# Nanobody design against a Sphingobium DUF1330 domain-containing protein

Target, a DUF1330 domain-containing protein from an unclassified Sphingobium: MTIYIVSAMDKHDERLYAEYEADAHATFAGHDDIEILAISDHVRAIEGEPPGQRMVLIRAADEAAFDRWYHSPAYQAAKAKRLAASHARFTVMLD

Starting nanobody binder, numbered sequentially along the chain: EVQLVESGGGVVQPGGSLRLSCVASRIIVSERIMAWYRQTPGNQRDWLATIERDGTLLYADSVKGRFTVSRDNAKNTVYLQMNSLRPEDTALYYCRDFMSSYWGQGTLVTVSS

Predicted structure:
Amino acid sequence: MTIYIVSAMDKHDERLYAEYEADAHATFAGHDDIEILAISDHVRAIEGEPPGQRMVLIRAADEAAFDRWYHSPAYQAAKAKRLAASHARFTVMLD
Amino acid sequence: EVQLVESGGGVVQPGGSLRLSCVASRIIVSERIMAWYRQTPGNQRDWLATIERDGTLLYADSVKGRFTVSRDNAKNTVYLQMNSLRPEDTALYYCRDFMSSYWGQGTLVTVSS
Repeated sequence: MTIYIVSAMDKHDERLYAEYEADAHATFAGHDDIEILAISDHVRAIEGEPPGQRMVLIRAADEAAFDRWYHSPAYQAAKAKRLAASHARFTVMLD
Repeated sequence: EVQLVESGGGVVQPGGSLRLSCVASRIIVSERIMAWYRQTPGNQRDWLATIERDGTLLYADSVKGRFTVSRDNAKNTVYLQMNSLRPEDTALYYCRDFMSSYWGQGTLVTVSS
């Protein structure tokens, strides 16, 4: 059923990361079953240590919806920019 | 639950300008990721611009330099300033709260001589 995706990362190329963001936002037009619930560059730990400089929280209708978007050619092209522009700490699914 | 009302569309000549408004209720626009899209008949909605909670602005290449997204938190309103309009900008324009699946009726922009 509904799932959540949490990503944590450290950006090291702000300009290239911004290009990724524009590309990624364009991909959501064809995927109404994917929602961005939160984005922050100012992650504050309440307990423990912050897992990264930037975090993103996404909700998908189900795992198939996430897979269709994540593995779409458009998102995969955008992802290459993200991986070149940042150090990924994790991307995990909460189901 | 969220309600978004787009307005400000109309008929303009090529090279003209319009400012679209998106008045929100049941949410606070400064606490959301807000975006503008447009749609022509028979096509998917195209993303145009996003304003993030921290004020970061993102634009599609097709509108960069011509369109500006902004917000007025006192009026709980998001704007799209459209300059140097072209016939291909003719479309139904929508705003979106990324934490919602809501789509309003949109506001029609027609660019024709």

All structures and outcomes here are computed predictions, and none has been checked by experiment.

## 1. L58V

Binder Leu58, in CDR2, rests against Glu21 and His25 of a target helix. Compared with the template (the best design so far, here the starting nanobody), L58V is predicted to reduce affinity sharply. The mutant has no reliable bound structure. Valine is one carbon shorter and may not reach the helix.

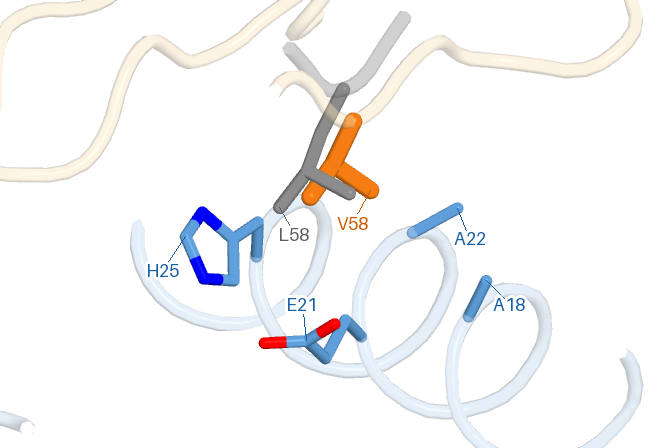
L58V near target Glu21 and His25, with the old side chain gray, the new one orange and target residues blue. In every panel, a dashed line is a polar contact in that particular model; the discussion ignores those that don't recur across predictions.

## 2. S101T

Binder Ser101, in CDR3, hydrogen bonds to target Glu35 through both backbone and side chain. Predicted affinity after S101T: reduced. The binding mode becomes uncertain. Threonine keeps the hydroxyl, so its extra methyl may crowd the site or restrict the loop.

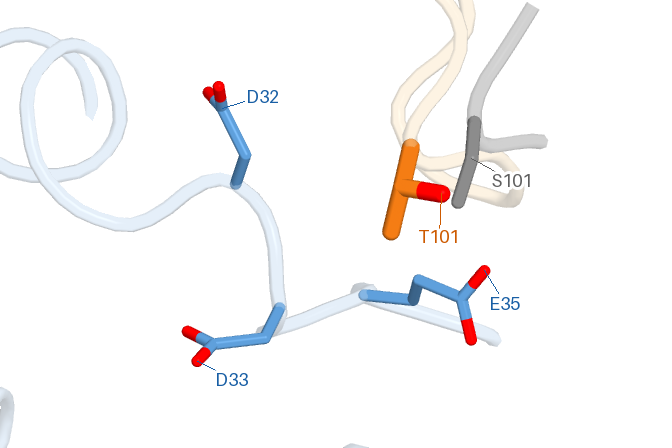
S101T with target Asp32, Asp33 and Glu35.

## 3. R96N

Binder Arg96, in CDR3, only grazes target Phe28, Asp32 and Ile34. With R96N, modelled affinity decreases relative to the template. No dependable complex emerges. Those light contacts hardly explain the loss, though arginine's reach and positive charge may suit this acidic region.

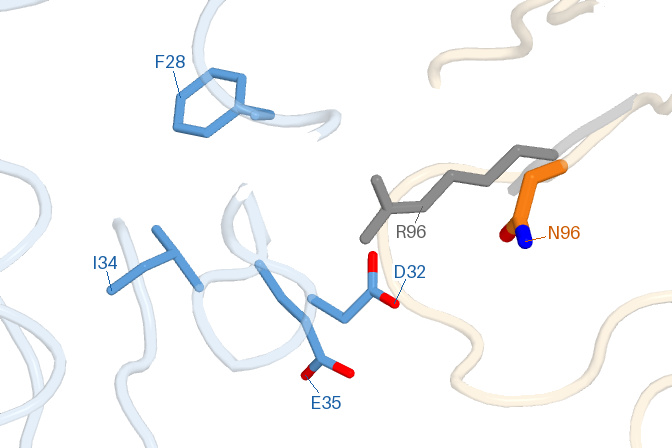
R96N laid onto the template's pose, with target Phe28, Asp32, Ile34 and Glu35.

## 4. F98M

Binder Phe98, in CDR3, packs against target His25, Phe28 and Ile36. F98M is predicted to enhance affinity, and this mutant becomes the template. Met98 retains the Phe28 contact and forms a backbone-to-backbone hydrogen bond with Ile36, while binder Arg96 gains one to the Phe28 backbone. A flexible hydrophobic side chain probably lets the loop settle closer to the target strand.

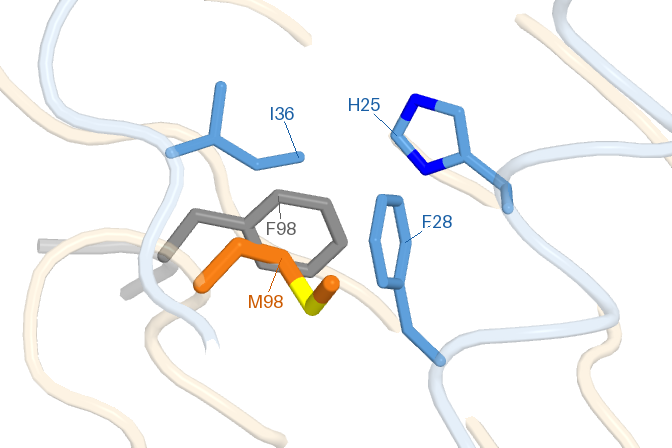
F98M with target His25, Phe28 and Ile36.

## 5. M99F

Binder Met99, in CDR3, lies against Leu37 on a target strand. Computed affinity after M99F: greatly reduced. The mutant cannot be placed with confidence. A rigid ring may fit this surface less readily than methionine does.

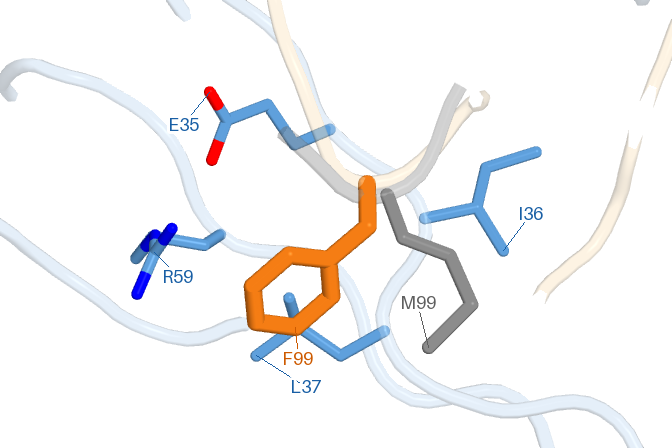
M99F with target Glu35, Ile36, Leu37 and Arg59.

## 6. S101Y

In the current template, binder Ser101 hydrogen bonds to the backbone of target Asp32. With S101Y, predicted affinity falls far below the template's. There is no trustworthy pose. Tyrosine holds its hydroxyl much farther out, probably too far to make serine's bond.

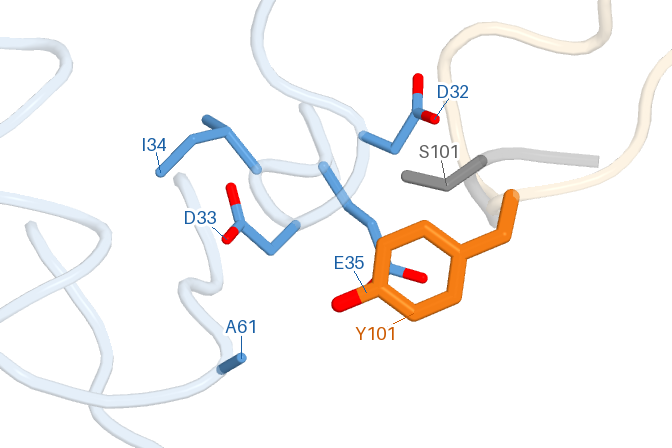
S101Y with target Asp32, Asp33, Ile34 and Glu35.

## 7. E52L

Binder Glu52, in CDR2, sits near target Glu21, pairing two negative charges. E52L is expected to reduce affinity greatly. Leu52 makes only faint contact with Glu21 and Ile39. Removing the repulsion appears insufficient when the replacement neither packs well nor offers hydrogen bonds.

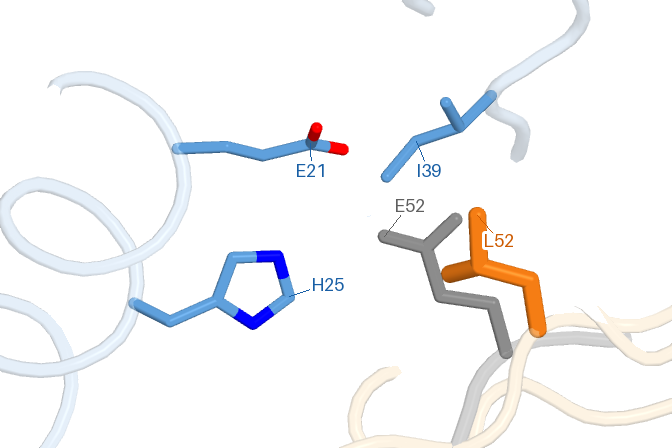
E52L with target Glu21, His25 and Ile39.

## 8. R96L

Binder Arg96 now donates a hydrogen bond to the backbone of target Phe28. Modelled affinity after R96L: much lower. The bound arrangement is uncertain. Leucine, like asparagine, lacks the long, charged side chain that seems needed to reach this backbone.

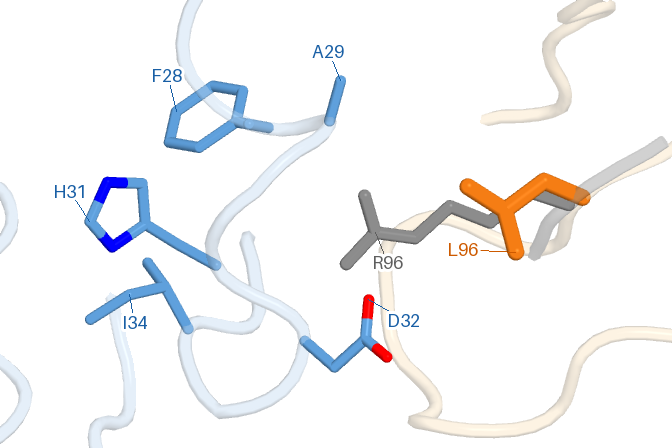
R96L laid onto the template's pose, with target Phe28, Ala29, His31, Asp32 and Ile34.

## 9. S101D

This replacement removes the binder's Ser101 hydroxyl, which bonds to the target's Asp32 backbone. With S101D, computed affinity drops steeply relative to the template. No convincing complex forms in the model. Aspartate cannot donate a side-chain hydrogen bond and is probably repelled by target Asp32, Asp33 and Glu35.

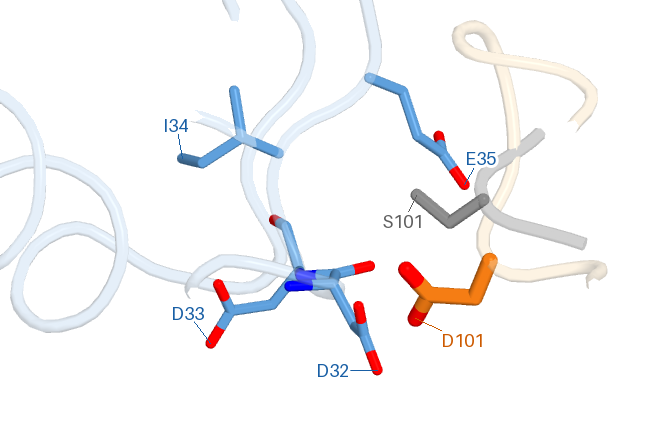
S101D laid onto the template's pose, with target Asp32, Asp33, Ile34 and Glu35.

## 10. T50P

Binder Thr50, in CDR2, touches target His25 and hydrogen bonds to it. T50P is predicted to weaken binding severely. The mutant lacks a reliable pose. Proline removes both the hydroxyl and the backbone NH, and may distort the nanobody strand that faces His25.

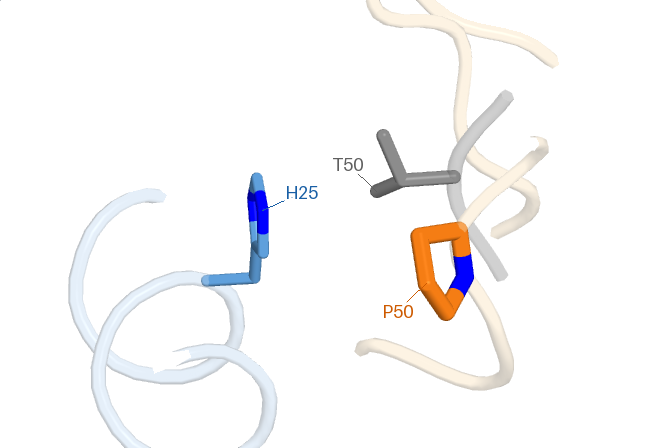
T50P with target His25.

## 11. M98S

Binder Met98 contacts target Phe28 and pairs its backbone with Ile36. Expected affinity after M98S: sharply reduced. Its position on the target is left unresolved. Serine could in principle keep the backbone bond, so the loss suggests that hydrophobic bulk matters here too.

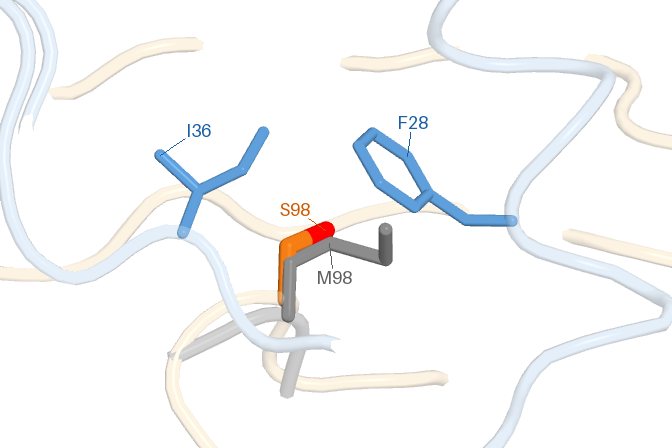
M98S with target Phe28 and Ile36.

## 12. S101K

Binder Ser101, bonded to the backbone of target Asp32, becomes a long, positive residue. With S101K, predicted affinity decreases relative to the template. Lys101 leans on Glu35 and binder Met99 gains contact with Ile36, but the Asp32 bond is gone. Complementary charge apparently does not make up for a small, well-placed hydroxyl.

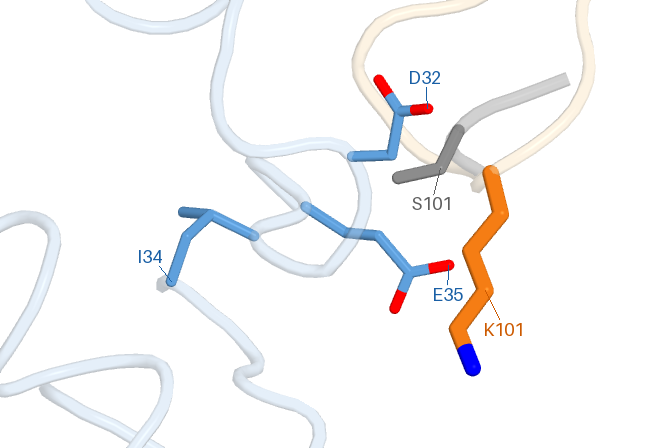
S101K with target Asp32, Ile34 and Glu35.

## 13. E52R

This replacement reverses the charge of binder Glu52, which lies close to target Glu21. E52R is predicted to lower affinity greatly. No well-defined complex results, so contacts cannot explain the outcome. Arginine could attract Glu21, but it may fit poorly or be repelled by nearby target Arg54.

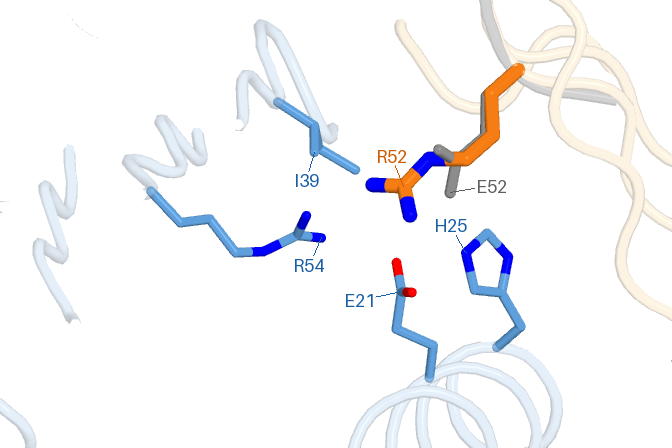
E52R laid onto the template's pose, with target Glu21, His25, Ile39 and Arg54.

## 14. E52Y

Binder Glu52, still facing the like charge of target Glu21, becomes an aromatic residue. Computed affinity after E52Y: greatly improved, making this the new template. Tyr52 hydrogen bonds to Glu21 and His25 and packs against His25 and Ile39. Binder Met98 also gains side-chain contact with Ile36. Tyrosine probably suits this partly polar site by combining a broad, uncharged ring with a hydroxyl, which neither leucine nor arginine offers.

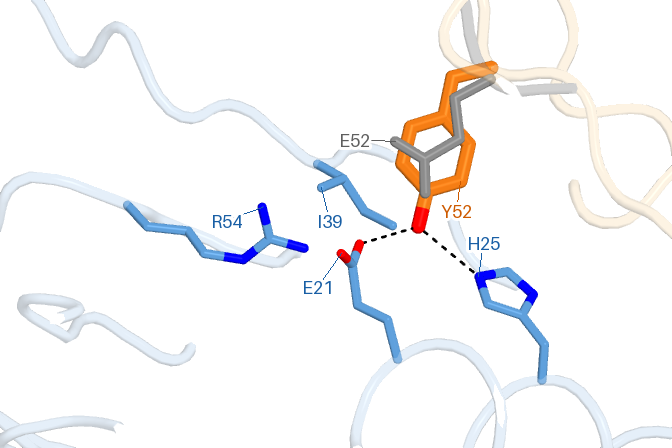
E52Y with target Glu21, His25, Ile39 and Arg54.

## 15. M99F

Binder Met99 still touches target Leu37, now in the template carrying Tyr52. With M99F, modelled affinity decreases relative to that template. Phe99 keeps the Leu37 contact, and its backbone hydrogen bonds to target Arg59. However, binder Arg96 trades its bonds to the Phe28 and His31 backbones for one to the Ile34 backbone. The ring may shift CDR3 at the expense of that anchor.

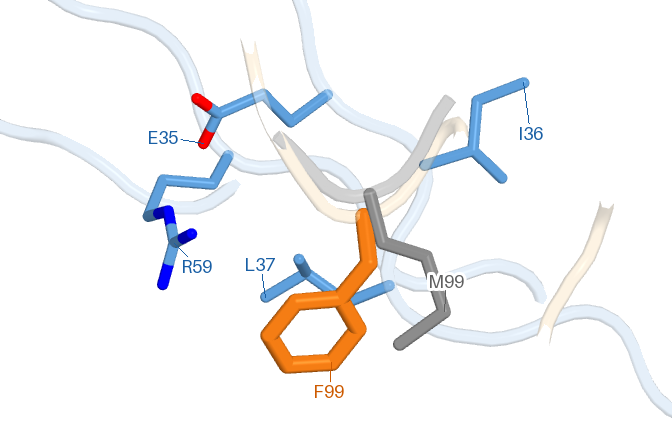
M99F in the Tyr52 template, with target Glu35, Ile36, Leu37 and Arg59.

## 16. L58I

Binder Leu58 sits against target Glu21 and His25. L58I is predicted to strengthen binding and is carried forward. Ile58 keeps both contacts and adds Ala22, although binder Thr50 loses its hydrogen bond to His25. Isoleucine branches like valine but has leucine's volume, which may let it cover the helix better than either.

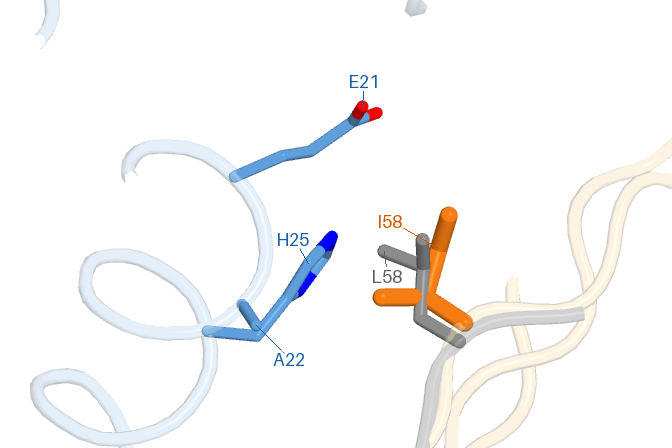
L58I with target Glu21, Ala22 and His25.

## Final design

The best design overall carries F98M, E52Y and L58I: EVQLVESGGGVVQPGGSLRLSCVASRIIVSERIMAWYRQTPGNQRDWLATIYRDGTLIYADSVKGRFTVSRDNAKNTVYLQMNSLRPEDTALYYCRDMMSSYWGQGTLVTVSS

Its predicted affinity is far higher than that of the starting nanobody, and its interface is modelled with confidence.

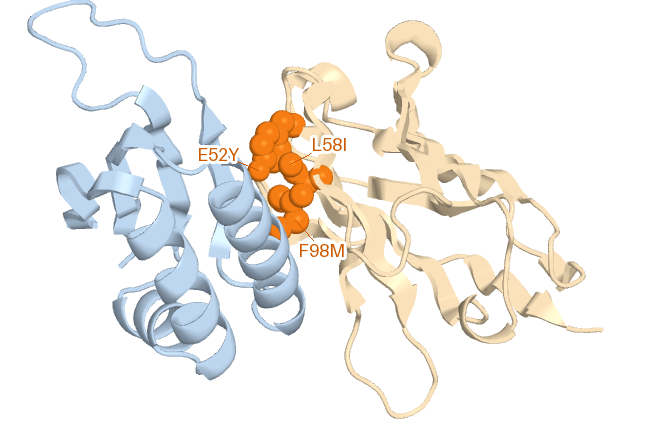
The final complex, with the target pale blue, the binder pale orange and side chains that differ from the start as orange spheres.

## What the target wants from a binder

Along the target helix, the predictions favor close packing around Glu21, Ala22 and His25. Binder position 52 does best with tyrosine, which both packs and hydrogen bonds, and position 58 with isoleucine. Thr50 touches His25, while framework residues Trp47 and Tyr37 cover the helix through to Ala29.

At the neighboring target loop and strand, the predictions favor flexible hydrophobic side chains alongside hydrogen bonds to the backbone. Binder Met98 packs against Phe28 and Ile36 and pairs with the Ile36 backbone, and Met99 covers Leu37. Position 96 prefers a long donor, arginine, which reaches the Phe28 and His31 backbones. Position 101 prefers a small one, serine, which bonds to the Asp32 and Ile34 backbones.

The models disfavor shortening binder residues 58, 96 or 98, proline at 50, phenylalanine at 98 or 99, and every larger residue tried at 101. Charge matching alone is a poor guide, since arginine at 52 and lysine at 101 both lower predicted affinity despite their acidic neighbors on the target.